Biochemist: How can a nanobody cover greasy helical side chains while accommodating the charges around them? That is the problem on this DUF5753 domain-containing protein from Pseudonocardiaceae.

Target: MILGALGVTTADRDRILDLAEDAKDATWLETSIPGVHRQLLALIEFERTARLITEVSPLLIPGLLQTGDYARAIMTGAGHRGHEAESRVMVRLGRKEILVRRKPVELVALIGEQAIRQPLGGPDVMAEQLHHLSEMAQRPNITIQVIPATGSIWHPGLTGPFTLLEFPLAPPMVNLEHHRSSLFLFESDDVSVYKDVVGTVRSIAMSPEESAKLIIDSKDKMEKA

Starting nanobody: QVQLQESGGGLVQAGGSLRLSCAASGRTSSFLVDGWFRQAPGKEREFVAAVIRETGREYYADSVKGRFTISRDNAKNTVFLQMNSLKPEDTAVYYCAGLAFDYDNTPGFPELYWGKGTQVTVSS

Predicted structure:
Amino acid sequence: MILGALGVTTADRDRILDLAEDAKDATWLETSIPGVHRQLLALIEFERTARLITEVSPLLIPGLLQTGDYARAIMTGAGHRGHEAESRVMVRLGRKEILVRRKPVELVALIGEQAIRQPLGGPDVMAEQLHHLSEMAQRPNITIQVIPATGSIWHPGLTGPFTLLEFPLAPPMVNLEHHRSSLFLFESDDVSVYKDVVGTVRSIAMSPEESAKLIIDSKDKMEKA
Amino acid sequence: QVQLQESGGGLVQAGGSLRLSCAASGRTSSFLVDGWFRQAPGKEREFVAAVIRETGREYYADSVKGRFTISRDNAKNTVFLQMNSLKPEDTAVYYCAGLAFDYDNTPGFPELYWGKGTQVTVSS
Repeated sequence: MILGALGVTTADRDRILDLAEDAKDATWLETSIPGVHRQLLALIEFERTARLITEVSPLLIPGLLQTGDYARAIMTGAGHRGHEAESRVMVRLGRKEILVRRKPVELVALIGEQAIRQPLGGPDVMAEQLHHLSEMAQRPNITIQVIPATGSIWHPGLTGPFTLLEFPLAPPMVNLEHHRSSLFLFESDDVSVYKDVVGTVRSIAMSPEESAKLIIDSKDKMEKA
Repeated sequence: QVQLQESGGGLVQAGGSLRLSCAASGRTSSFLVDGWFRQAPGKEREFVAAVIRETGREYYADSVKGRFTISRDNAKNTVFLQMNSLKPEDTAVYYCAGLAFDYDNTPGFPELYWGKGTQVTVSS
């Protein structure tokens, strides 16, 4: 029986969460994939079964939209090397398949302007990354909106990155990533706070059309040596 | 249980071509991603190419774009790497890899399988 074809049920979600939390607390529980924690594997399975994913990513390009070279630059800067980095490439590519398969997930990506303008990995790597964003934004299942850097007024998108996942057959959940750990929130009161944050951030974000222009502008600047 | 076996490596002169193949055996239903990696002496293993099973989308490292082509024969459960215009810096042990979800009895965690590797040597 294939979870992707039927969607994740509440019981399936709880079982996956239990496995991920056990791996977090127990060093003897190694994954089959070097350098990849069970928490990330759990997130990937949730992504594969989601109907709608909303990513709020103020400082980095969201993982689902990262190119391999951009992701490598982040991992290198974080001290990941060798076999771990390569294993994560395979996982990242498999993870991204959900956006381009026959019945793709819907993605709303709310990306900070600083993430668009900072040339992580250098201008060539970033230009490729921005080109990829432009291509993906043309897909009907993908909405990219830039959170503008202007203004000194606090808004809830400044509290940090998060992912809201909505499912056909289970209640929604939130994933919070912090360095080497991941926190899953599934209680309705907790999740509703993040749903409100998404609404607020979207109301201040640039339109998809304005966002596309800013992304192209930044790509062009990266290409000018 | 699941085993990946590379073949087609060897010695070739610069400018030449080689075709690597990777056959999967054992009880795997399918790989979501098939890939090739390489490790040169004294260097870390690096990504070369990958192909997505469902869409056929191909990915390449910048160092091999335009020279290498990944492909798959679904009927034979075999993935290939066509390497053209080979350079001495392409000398490495080449590994195939497969990312799979076991949907039959597993709660959905993916597994990554590696081959044993095949030596490619490009002489100048």

Structural biologist: Initially, the nanobody's Val33, Phe37, Leu99 and Leu112 surround target Met90, while CDR2 approaches target Glu97 and CDR3 reaches target Leu41 and Arg48. Numbering runs sequentially along each chain, without an antibody scheme. Every structure and outcome here is computed, not measured.

Biochemist: What does mutating the nanobody with I52R+E111M do?

Structural biologist: Predicted binding is reduced. Ile52 in CDR2 rests against target Leu93 and Glu97, and Glu111 in CDR3 grazes target Ser32 and Ile33. The mutant cannot be placed reliably, so the cause is unclear.

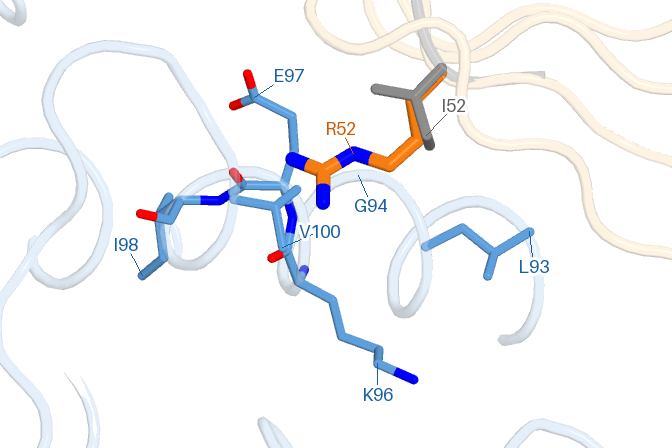
I52R overlaid on the earlier pose near Leu93 and Glu97, with the old side chain gray, the new orange and target residues blue. The close-ups each come from a single predicted structure, whose polar contacts are dashed; the text counts only contacts that most of the models share.

Biochemist: And L32N, in CDR1?

Structural biologist: The modelled interaction gets stronger, making this the incumbent, the design that subsequent mutations build on. Leu32 only brushes target Arg48; Asn32 also brushes target Glu97. An amide probably suits those charged neighbors better than a hydrocarbon.

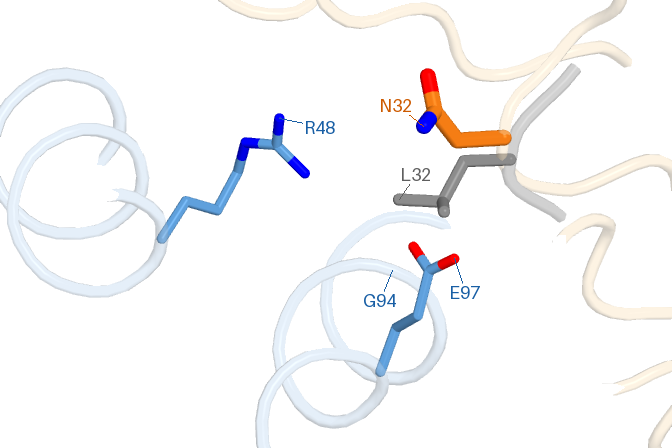
L32N beside target Arg48, Gly94 and Glu97.

Biochemist: What about P110L, in CDR3?

Structural biologist: It is computed to be unfavorable. Leucine keeps proline's contact with target Leu41 and adds Ile33 and Val91, but the binder's Pro107 loses target Ile16, and its Phe109 loses target Arg38. Local packing may come at the surrounding loop's expense.

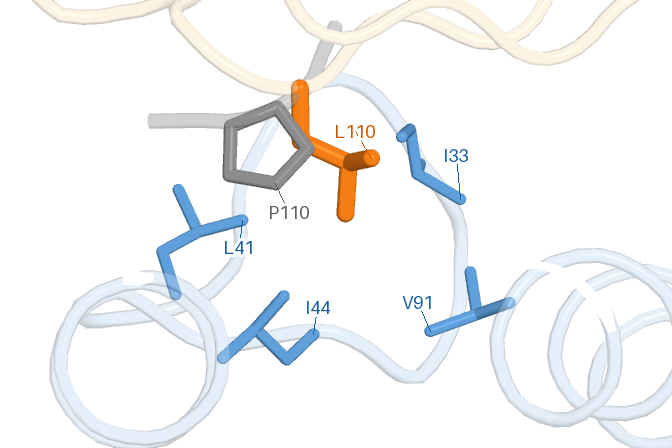
P110L among target Ile33, Leu41 and Val91.

Biochemist: Suppose it comes paired, as I52N+P110L?

Structural biologist: That design is predicted to bind far more weakly. The original residues meet target Leu93, Glu97 and Leu41; their replacements have no dependable placement. Since P110L alone costs less, a polar residue at 52 seems harmful here.

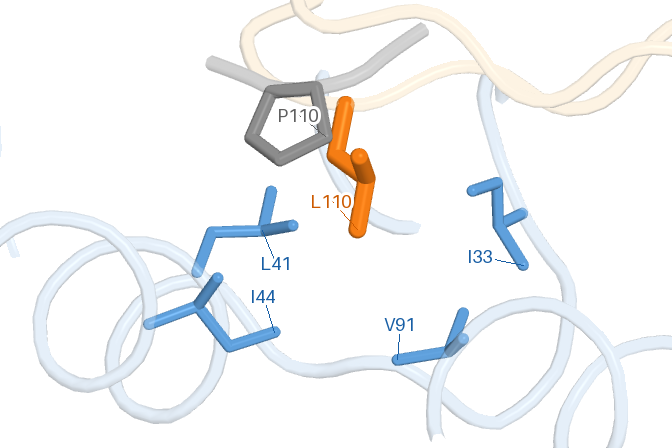
P110L with target Ile33, Leu41, Ile44 and Val91.

Biochemist: How does D34M+T106D fare?

Structural biologist: Predicted binding is essentially unchanged, so the incumbent stays. CDR1 position 34 skims target Met90 either way, and CDR3 position 106 gives up only faint contact with target Asp12 and Arg15. Both look peripheral.

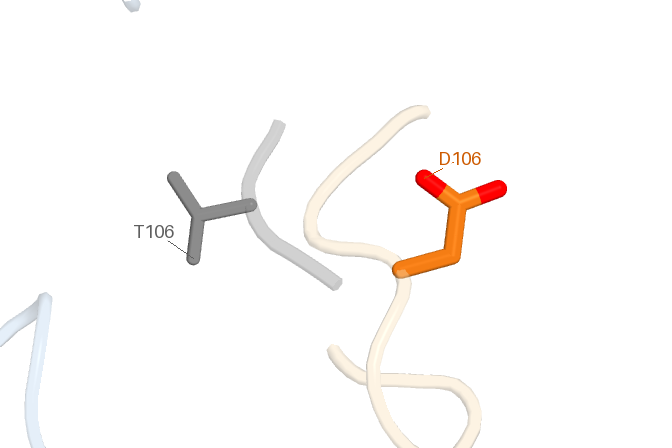
T106D, with the old binder overlaid on the new pose.

Biochemist: What if two charges are reversed, with E54R+E111K?

Structural biologist: The modelled interaction gets much weaker. Glu54 in CDR2 sits near the like-charged target Glu97, but also lies against target Arg101, which might repel an arginine. Glu111 just grazes target Ile33. Without a trustworthy mutant pose, neither change can be singled out.

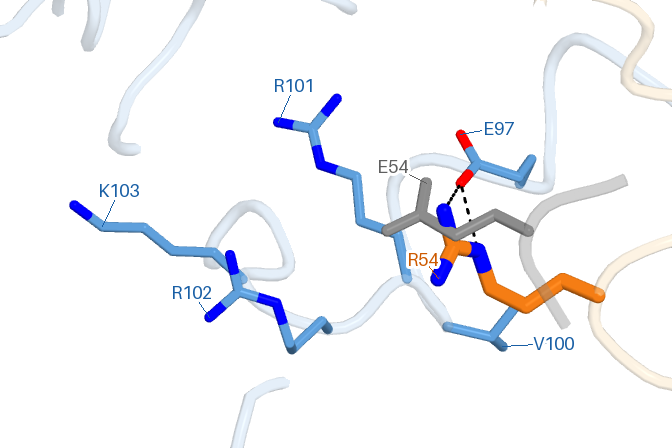
E54R near target Glu97, Arg101 and Arg102.

Biochemist: And L99H+P107W, both in CDR3?

Structural biologist: They are computed to be strongly unfavorable, with no reliable pose. Leu99 covers target Met90 and Val91, while Pro107 meets target Arg15 and Ile16. Histidine may be too polar for its patch, or tryptophan too bulky.

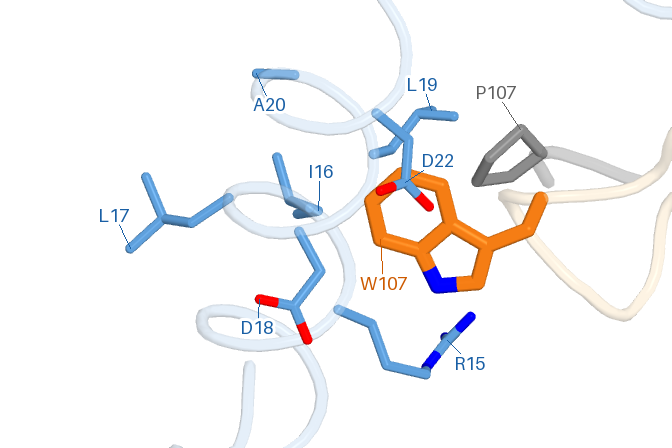
P107W near target Arg15, Ile16 and Leu19.

Biochemist: What comes of P107K+P110L?

Structural biologist: Predicted binding is improved, and both mutations carry forward. Lys107 lets go of target Arg15 and Ile16, while Leu110 reaches target Ile33 as well as Leu41. The binder's Tyr103 gains a backbone hydrogen bond to target Arg15, and its Phe109 trades target Leu19 and Arg38 for Ile44 and Glu45. Because P110L alone loses ground, Lys107 makes the difference despite having no steady contact, perhaps by freeing the loop.

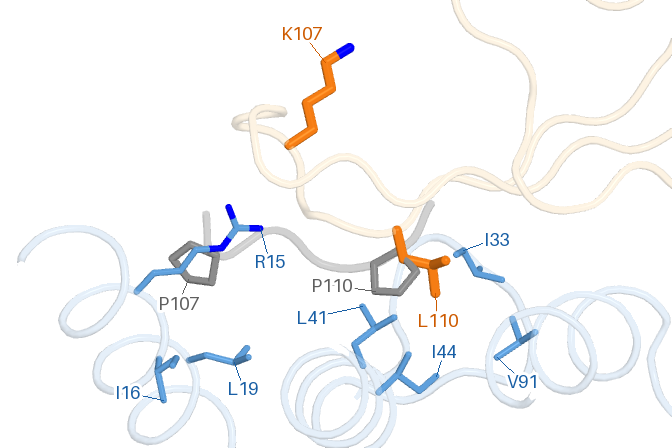
P107K+P110L with target Arg15, Ile16, Ile33 and Leu41.

Biochemist: How about E54M+L112F?

Structural biologist: Predicted binding is sharply reduced. In the incumbent, Glu54 touches target Arg101 and hydrogen-bonds to the target's Arg102 backbone, while Leu112 in CDR3 nestles among target Ile33, Ser87 and Met90. Methionine cannot supply that bond and phenylalanine may crowd, though the mutant's placement is uncertain.

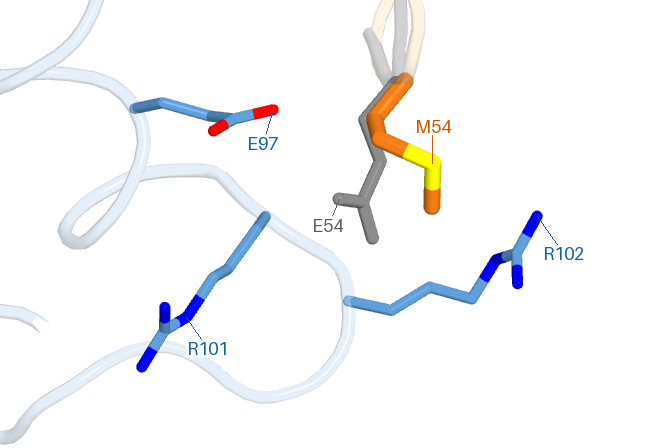
E54M overlaid on the earlier pose, near target Glu97, Arg101 and Arg102.

Biochemist: What does adding a hydroxyl in CDR3 do, with F101Y?

Structural biologist: The design is predicted to bind much more weakly. Phe101 fits against target Ile44, Arg48 and Gly94; tyrosine retains only Arg48. The binder's Tyr103 also loses its bond to target Arg15, and gains such as a hydrogen bond from binder Glu111 to target Ser32 do not compensate. The niche probably cannot accommodate a hydroxyl.

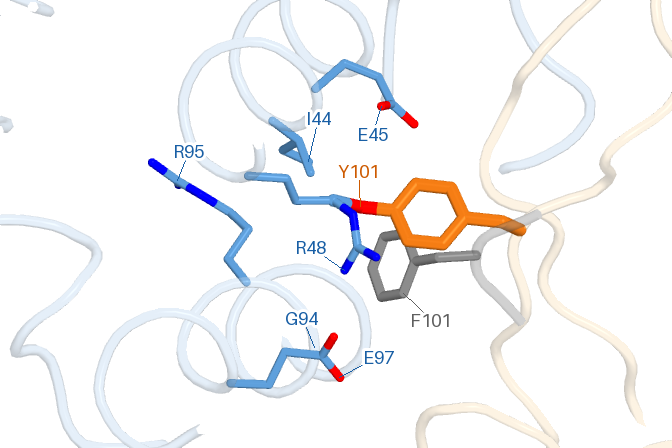
F101Y beside target Ile44, Arg48 and Gly94.

Biochemist: And I52L+T55V, in CDR2?

Structural biologist: This pair is computed to be favorable and joins the incumbent. Ile52 by now only skims target Leu93 and Glu97, whereas Leu52 settles against Glu97. Val55 keeps threonine's contact with target Val100 and adds Arg101. Snugger nonpolar packing is plausible, but the two contributions cannot be separated.

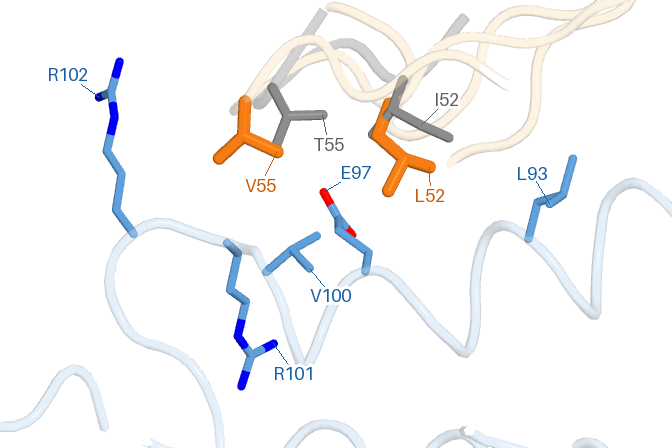
I52L+T55V near target Glu97, Val100 and Arg101.

Biochemist: What happens with R53W+G108H?

Structural biologist: The modelled interaction stays about level, so neither is kept. CDR2 position 53 has no lasting contact either way. In CDR3, His108 brushes target Glu30, Thr31 and Ser32, unlike glycine. The binder's Leu110 gains backbone hydrogen bonds to target Glu30 and Thr31, perhaps offset by its Leu52 leaving target Glu97.

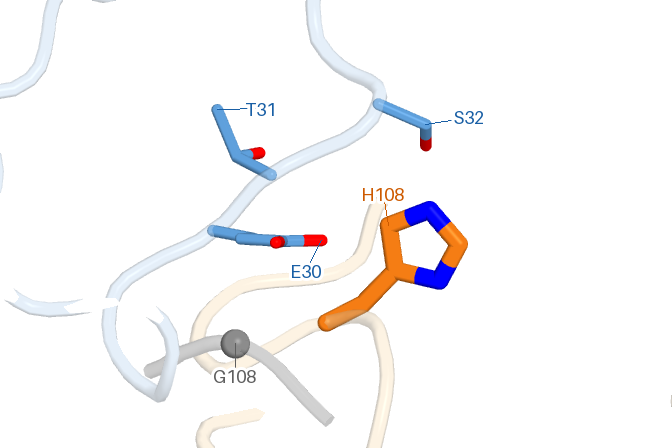
G108H beside target Glu30, Thr31 and Ser32.

Biochemist: And two aromatics, N32F+L99Y?

Structural biologist: Predicted binding is greatly reduced, and no convincing pose emerges. The incumbent's Asn32 hydrogen-bonds to target Glu97, which a phenylalanine side chain cannot do. Tyrosine may also fit poorly where Leu99 meets target Met90 and Val91.

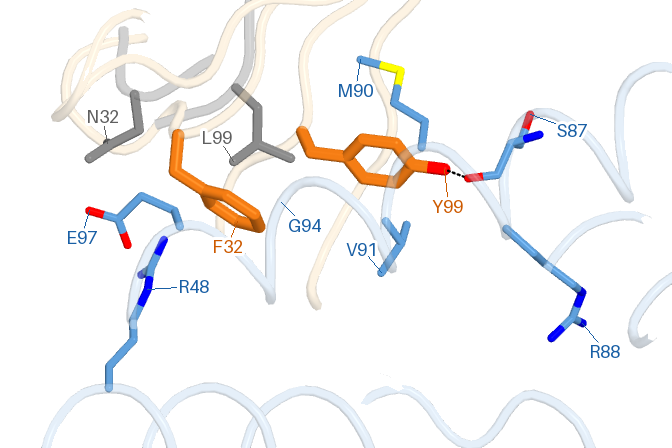
N32F+L99Y with target Met90, Val91 and Glu97.

Biochemist: What about N105T+L110F, in CDR3?

Structural biologist: It is computed to be very unfavorable. Position 105 stays clear of the target. Phe110 keeps leucine's contacts with target Ile33, Leu41 and Val91 and adds Ile44, but the binder's Leu99 loses Val91 and its Phe101 loses Ile44. The ring may be displacing its own neighbors.

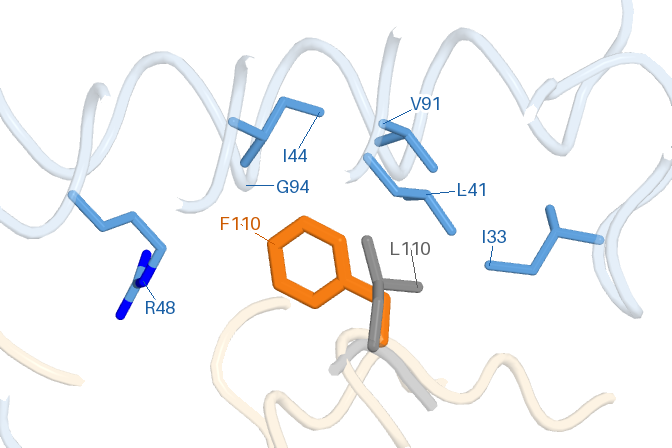
L110F among target Ile33, Leu41, Ile44 and Val91.

Biochemist: How does Y59W+L99R compare?

Structural biologist: The modelled interaction becomes far weaker, with the pose unresolved. Tyr59 in CDR2 leans on target Leu93, and Leu99 on target Met90 and Val91. Burying a charge there is probably costly, although tryptophan could contribute.

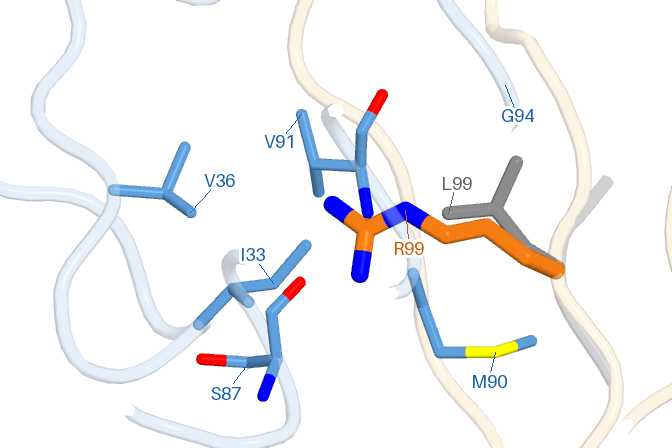
L99R overlaid on the earlier pose, near target Met90 and Val91.

Biochemist: And G108H+F109R, in CDR3?

Structural biologist: This design is predicted to bind more tightly and becomes the incumbent. Where glycine has no steady partner, His108 hydrogen-bonds to target Arg15 and Glu45, lies against Arg15 and Trp28, and pairs backbones with Trp28 and Glu30. Arg109 exchanges phenylalanine's packing against target Ile44, Glu45 and Arg48 for a salt bridge to target Glu30. G108H brings no gain alongside R53W, so arginine may help seat the loop, but neither mutation appears alone.

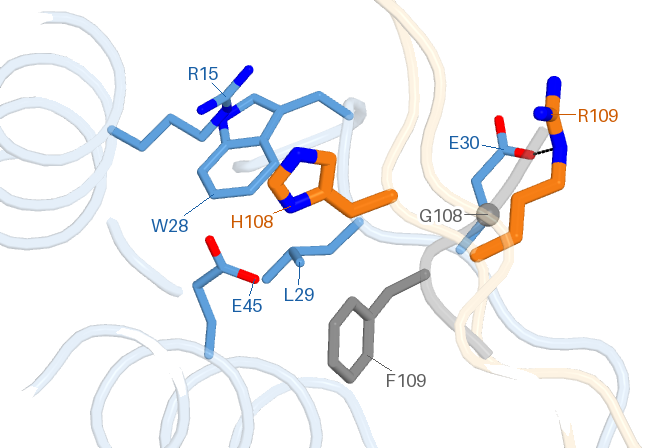
G108H+F109R near target Arg15, Trp28, Glu30 and Glu45, with the old binder overlaid on the new pose.

Biochemist: Which design is best overall?

Structural biologist: That one, carrying L32N+I52L+T55V+P107K+G108H+F109R+P110L. It is predicted to bind far more tightly than the start, with a confidently modelled interface.

Its sequence: QVQLQESGGGLVQAGGSLRLSCAASGRTSSFNVDGWFRQAPGKEREFVAAVLREVGREYYADSVKGRFTISRDNAKNTVFLQMNSLKPEDTAVYYCAGLAFDYDNTKHRLELYWGKGTQVTVSS

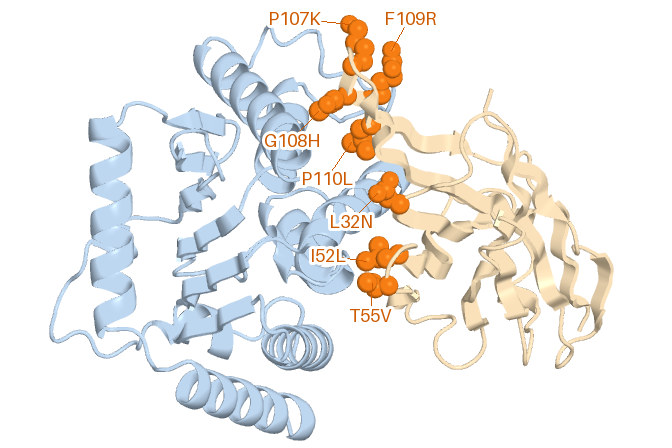
The final complex, target pale blue and binder pale orange, with side chains that differ from the start as orange spheres.

Biochemist: So what does this target want from a binder?

Structural biologist: The predictions favor a closely fitted hydrophobic center: binder Val33, Phe37, Leu99 and Leu112 around target Met90, and Phe101 against target Ile44, Arg48 and Gly94. Leucine at 110 suits target Ile33 and Leu41 when lysine replaces Pro107, and CDR2 does well with aliphatic residues at 52 and 55.

Around that center, they favor polar partners: binder Asn32 for target Glu97, Glu54 for target Arg101 and Arg102, and Lys107, His108 and Arg109 along the target loop containing Trp28 and Glu30.

They most clearly disfavor a hydroxyl at binder position 101. On the less certain evidence of paired mutations, they also disfavor polar or bulky replacements at 99, polar residues at 52, phenylalanine at 32, 110 or 112, and reversing the charges at 54 and 111.